Reading a nanobody interface with ClpS

A methionine on a helix of ClpS, the ATP-dependent Clp protease adapter protein from Pseudomonadota, offers a hydrophobic side chain just past an acidic loop. The nanobody studied here is modelled against this site. Every structure and every change in binding described here comes from computation, and none from laboratory measurement.

Target sequence: MANLPNTTRPADHDTALKPEVAKPKLPPMFKVLLLNDDYTPMEFVVECIERFFNKSREQATQIMLKVHTEGVAVCGVYPQDIAETKMNQVLNYAKAQQHPLQCVVEPA

Starting nanobody: DVQLVESGGGLVQPGGSLRLSCAASGFSLRDYIVGWFRQAPGKEREFIGAIVWDEGITFYAVSVKGRFTISRDNSKNTLYLQMNSLRPEDTAVYYCAADNFRARWRKGFAYWGQGTLVTVSS

Numbering runs sequentially along each chain, without an antibody scheme. The methionine is target M42. The nanobody's CDR3 meets it and the preceding loop, while CDR2 lies along target R57 to K66. Each variant makes one mutation in the working design, the best nanobody so far.

What follows from I to E at position 33, in CDR1?

Prediction: The variant underperforms the starting design in silico by a wide margin. Binder I33 rests against target M42 and L65, both hydrophobic. With glutamate, no reliable binding arrangement emerges, so the new contacts are unknown. A charge is probably costly to bury on this patch.

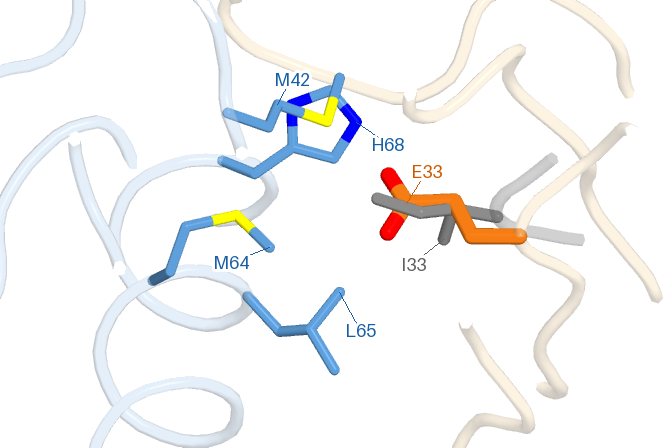
I to E at position 33, with the old side chain gray, the new one orange, and target M42, M64, L65 and H68 blue. The close-ups each come from a single predicted structure, whose polar contacts are dashed; only those that persist from model to model count as bonds in the text.

How does I to D at position 57, in CDR2, fare?

Prediction: It underperforms in silico. Binder I57 lies against target E58 and T61, whereas the aspartate variant cannot be placed with confidence. Losing nonpolar surface and bringing a negative charge near target E58 are both plausible causes.

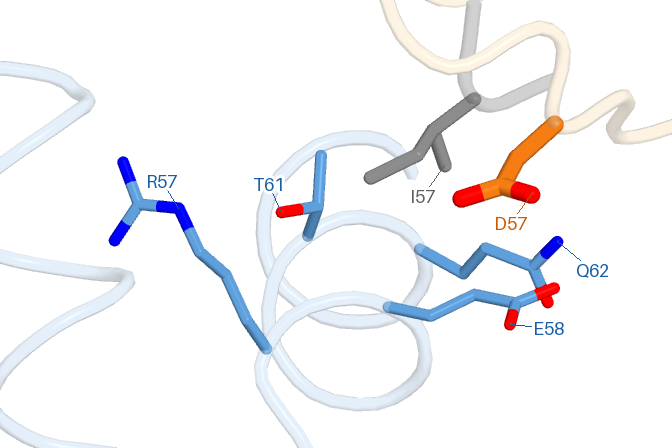
I to D at position 57, with target R57, E58, T61 and Q62.

What does A to G at position 103, in CDR3, do?

Prediction: This variant strongly outperforms the start in silico and becomes the working design. Alanine only grazes target T40, P41 and M42, but glycine forms a hydrogen bond between its own backbone and that of target M42. Removing the methyl group may let the loop approach more closely or bend more freely.

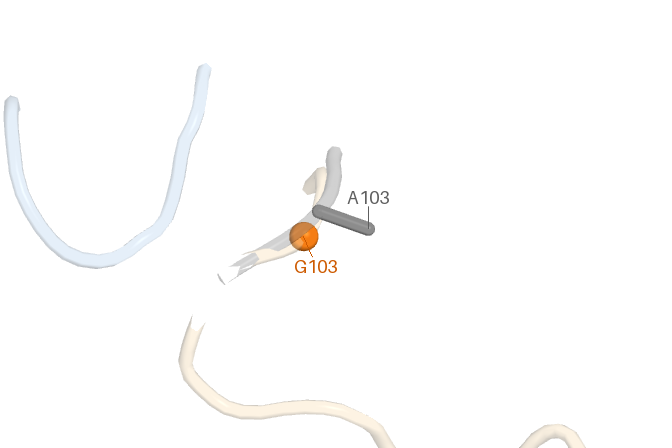
A to G at position 103 of the binder.

With binder G103 in place, what comes of D to P at position 99, also in CDR3?

Prediction: The mutation underperforms severely in silico. Binder D99 hydrogen-bonds to target H68, and the proline variant yields no trustworthy model of the complex. Proline cannot make that side-chain bond, and its ring restricts the backbone, which may distort the start of CDR3.

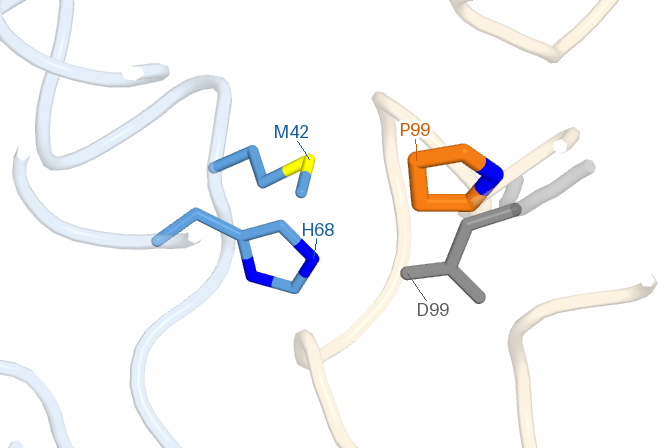
D to P at position 99, with target M42 and H68.

What is the effect of R to S at position 102, in CDR3?

Prediction: Serine underperforms arginine in silico. Binder R102 leans on target E43 and forms a salt bridge with it, although it also sits near the positive target R57. Serine hardly reaches E43. Binder W105 gains hydrogen bonds to target D37, but these apparently do not make up for the lost charge pair, and R102 stays.

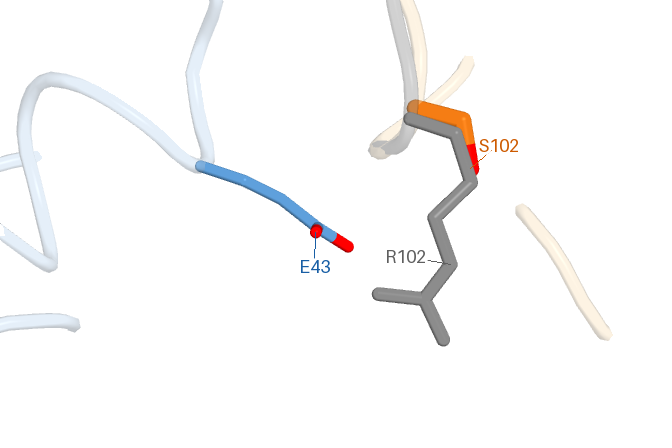
R to S at position 102, with target E43.

How does the design respond to W to M at position 105, in CDR3?

Prediction: The variant outperforms the working design in silico by a large margin, so M105 is carried forward with G103. Tryptophan occupies a pocket lined by target L35, N36, T40, M42, V45, V67, H68 and L101. Methionine gives up L35 and L101 but reaches target M64. Its backbone keeps a hydrogen bond to the backbone of T40 and adds bonds to N36 and H68.

Nearby, binder R104 gains contact with target T40, and binder F101 loses target M42. A slim, flexible side chain probably fills this largely hydrophobic pocket while letting the backbone settle at its polar rim.

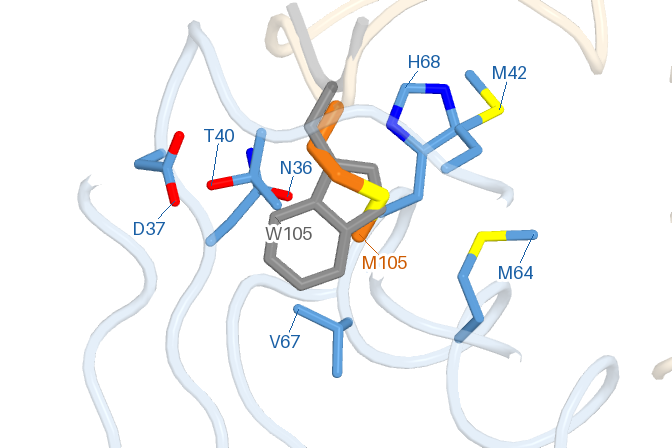
W to M at position 105, with target N36, D37, T40, M42, M64, V67 and H68.

What about K to P at position 107, further along CDR3?

Prediction: Performance in silico is about the same, and lysine stays. Binder K107 hydrogen-bonds through its backbone to target D38. Proline, which has no backbone amide hydrogen, only brushes target N36, D38 and H68. The lost bond therefore seems dispensable.

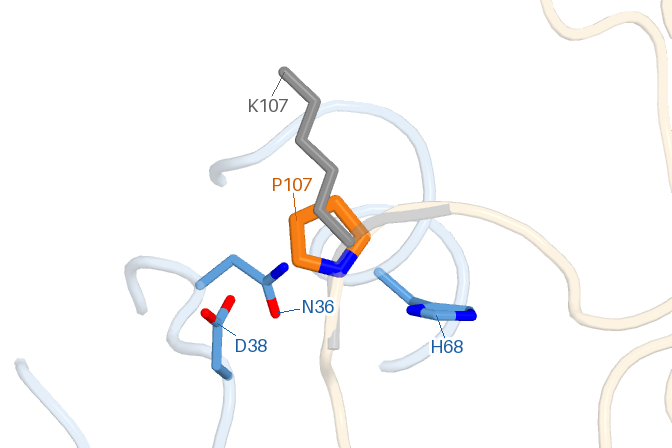
K to P at position 107, with target N36, D38 and H68.

What happens with S to T at position 28, in CDR1?

Prediction: The variant roughly matches the working design in silico and is not adopted. Neither serine nor threonine makes lasting contact with the target, so the added methyl group likely has nothing to act on.

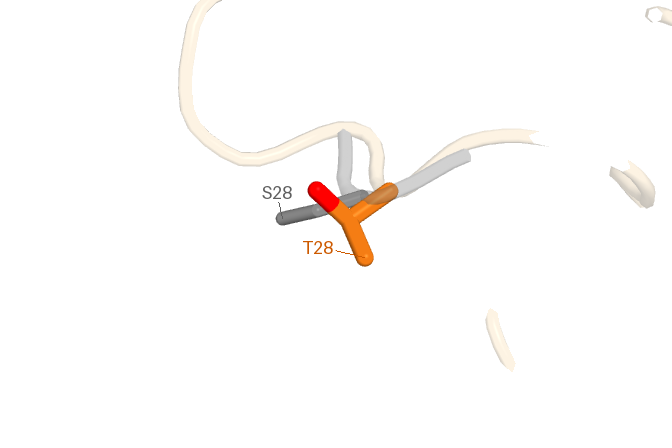
S to T at position 28 of the binder.

Where does R to W at position 106, in CDR3, leave the design?

Prediction: It underperforms in silico, and arginine is kept. Both side chains lie against target D38. The backbone of binder W106 gains a hydrogen bond to target H68 as that of binder M105 loses one. This exchange does not clearly explain the result, though a positive side chain may suit the acidic target loop better than a bulky neutral ring.

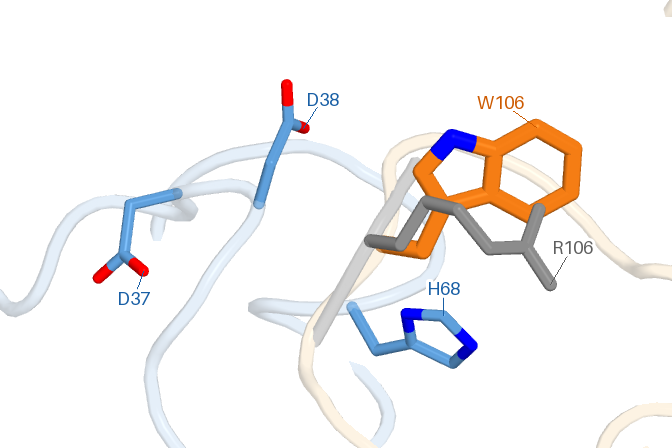
R to W at position 106, with target D37, D38 and H68.

How does D to S at position 54, in CDR2, compare?

Prediction: Little changes in silico, and the working design stands. Neither residue holds a steady contact with the target, which probably explains why removing the charge matters so little.

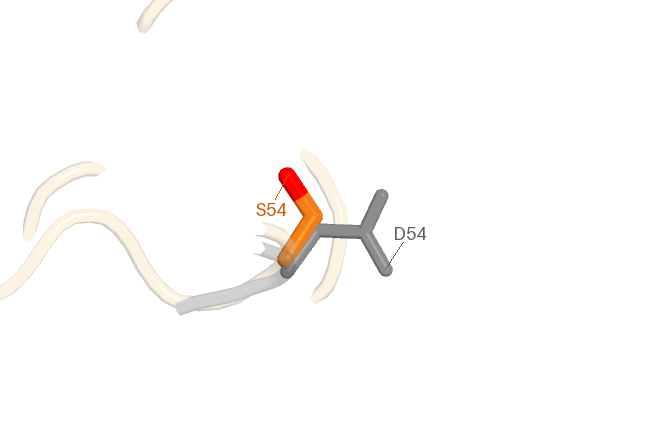
D to S at position 54 of the binder.

What results from R to K at position 104, in CDR3?

Prediction: The two perform about equally in silico, so arginine remains. Binder R104 lies along target Y39 and T40 and hydrogen-bonds to the backbone of Y39. Lysine lacks that bond but covers both residues and target P41 as well. Contact along the loop may matter more than the bond.

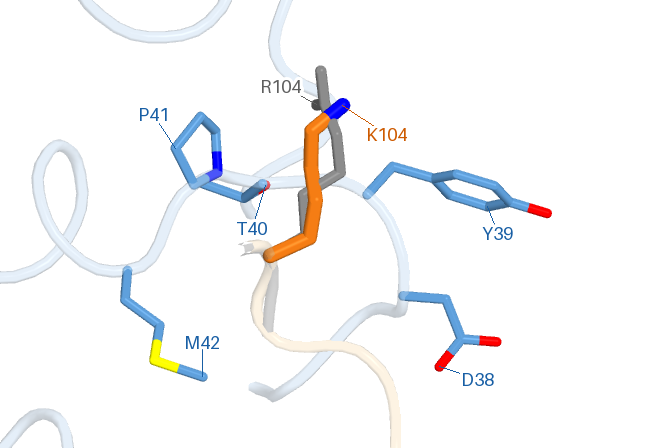
R to K at position 104, with target D38, Y39, T40, P41 and M42.

What does M to T at position 105 do?

Prediction: Threonine underperforms methionine in silico. Of the pocket contacts, it retains only one with target H68, and the backbone hydrogen bonds at this position disappear. The wider interface shifts too: binder I33 loses target L65, binder F47 moves from target T69 to L65, and binder E55 comes near the like-charged target E43. A short, polar, branched side chain seems unable to anchor the loop in the pocket.

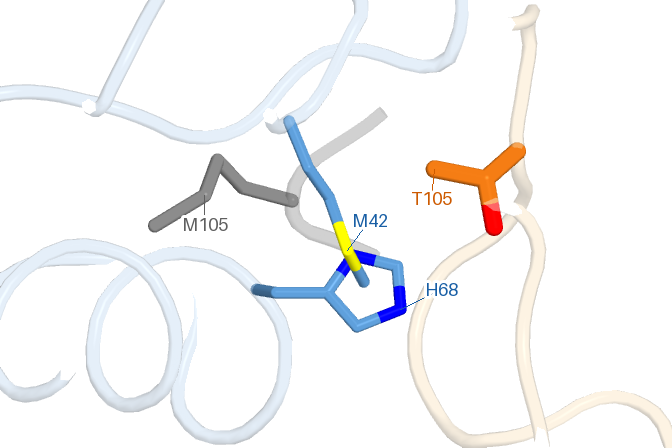
M to T at position 105, with the old binder laid onto the new pose and target M42 and H68 drawn.

How does G to W at position 103 fare?

Prediction: In silico, it greatly underperforms the working design. The backbone hydrogen bond to target M42 survives, so that bond alone cannot explain glycine's advantage. Binder I33 loses target M42, binder R104 loses its bond to target Y39, and binder F101 trades target T61 for M42 and E43. Since alanine and tryptophan both trail glycine, a side chain here may interfere with how the loop sits.

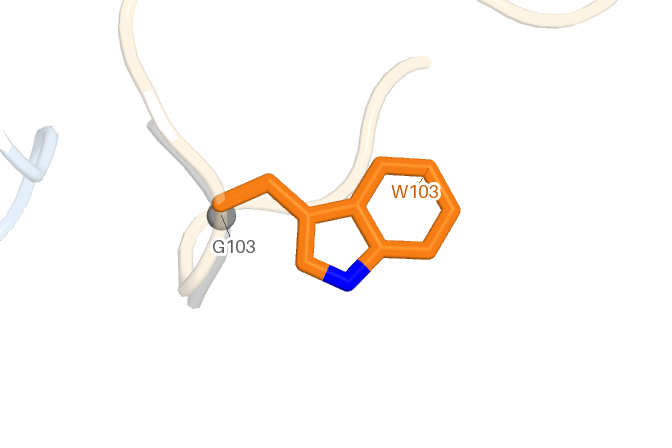
G to W at position 103 of the binder.

What follows from M to Y at position 105?

Prediction: The variant underperforms heavily in silico, and methionine stays. Tyrosine keeps most of methionine's pocket contacts, reaches target D37 and L101, and hydrogen-bonds to the backbone of target L35. Binder R106 gains backbone bonds, while binder R104 loses target T40 and binder K107 loses its bond to target D38. These contacts do not account for so large a drop. As tryptophan also trails methionine, a rigid aromatic ring may fit this pocket only with strain.

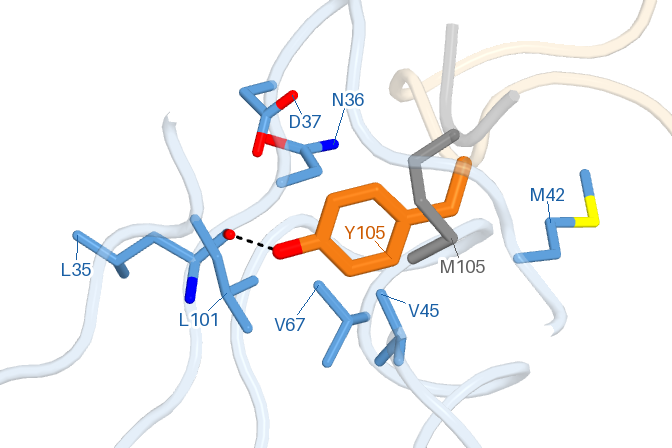
M to Y at position 105, with target L35, N36, D37, M42, V45, V67 and L101.

What is the effect of D to V at position 99?

Prediction: Valine outperforms aspartate in silico and joins G103 and M105 in the working design. It exchanges the hydrogen bond to target H68 for nonpolar contact with target M42. Binder F101 leaves target T61 for M42 and V46, a backbone bond to target H68 passes from binder M105 to R106, and binder K107 loses its bond to target D38.

A more continuous hydrophobic surface around target M42 may explain the gain. The result also suggests that proline's poor showing here reflects its backbone constraint more than the missing hydrogen bond.

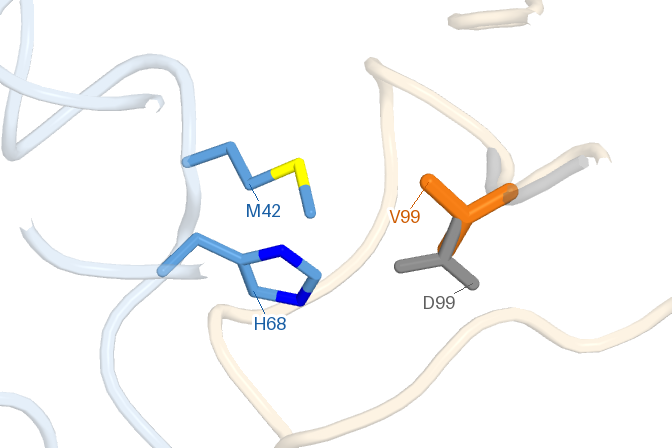
D to V at position 99, with target M42 and H68.

With binder V99 in place, how does R to I at position 104 compare?

Prediction: It is about level with the working design in silico and is not taken up. Arginine touches target Y39, T40 and P41 and bonds to the backbone of Y39. Isoleucine keeps only the close contact with Y39 and T40, so neither the charge nor the hydrogen bond appears essential.

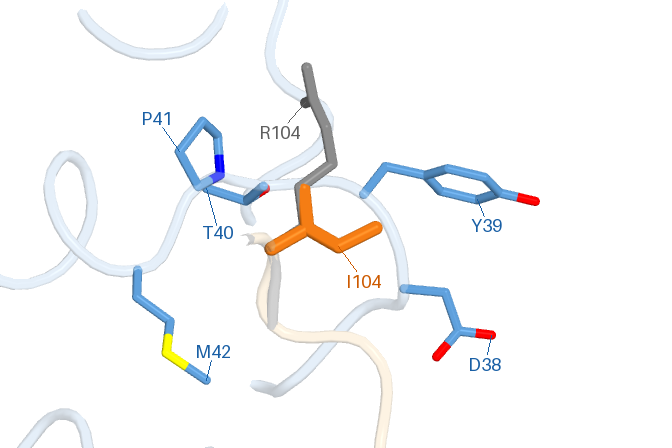
R to I at position 104, with target D38, Y39, T40, P41 and M42.

What comes of R to G at position 104?

Prediction: Glycine underperforms sharply in silico, leaving arginine in place. The position no longer holds target Y39, T40 or P41, and the side chain of binder M105 loses contact with target N36. Because arginine, lysine and isoleucine all serve, the likely need is enough side chain to lie along the target loop. Glycine's flexibility may also loosen CDR3.

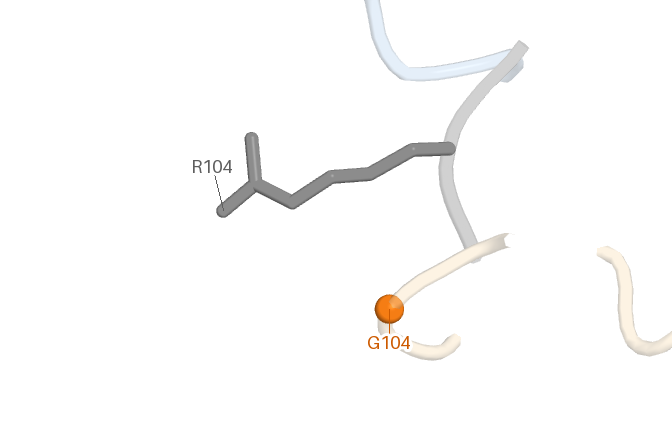
R to G at position 104, with the old binder laid onto the new pose.

The best design overall combines A to G at position 103, W to M at position 105 and D to V at position 99. It far outperforms the starting nanobody in silico, and its interface is predicted with confidence.

Final nanobody: DVQLVESGGGLVQPGGSLRLSCAASGFSLRDYIVGWFRQAPGKEREFIGAIVWDEGITFYAVSVKGRFTISRDNSKNTLYLQMNSLRPEDTAVYYCAAVNFRGRMRKGFAYWGQGTLVTVSS

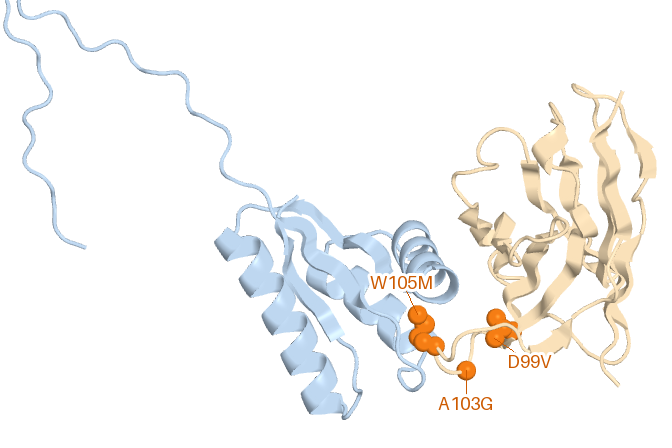
The whole final complex, with the target pale blue, the binder pale orange and the side chains that differ from the start as orange spheres.

The predictions favor a binder whose CDR3 carries the interface. At position 105 they prefer methionine, long and flexible, in the pocket formed by target M42, V45, M64 and V67. They favor glycine at binder position 103, a substantial side chain at 104 to lie along target Y39 and T40, and arginines at binder positions 102 and 106 beside target E43 and D38, respectively. Nonpolar binder residues are preferred at 33 and 99, against target M42, and at 57, against target E58 and T61. Binder positions 28, 54 and 107 tolerate the one mutation tried at each.

For predicted binding, the choices to avoid are acidic side chains at binder positions 33 and 57, proline at 99, serine at 102, added bulk at 103, glycine at 104, an aromatic or short polar residue at 105, and tryptophan at 106.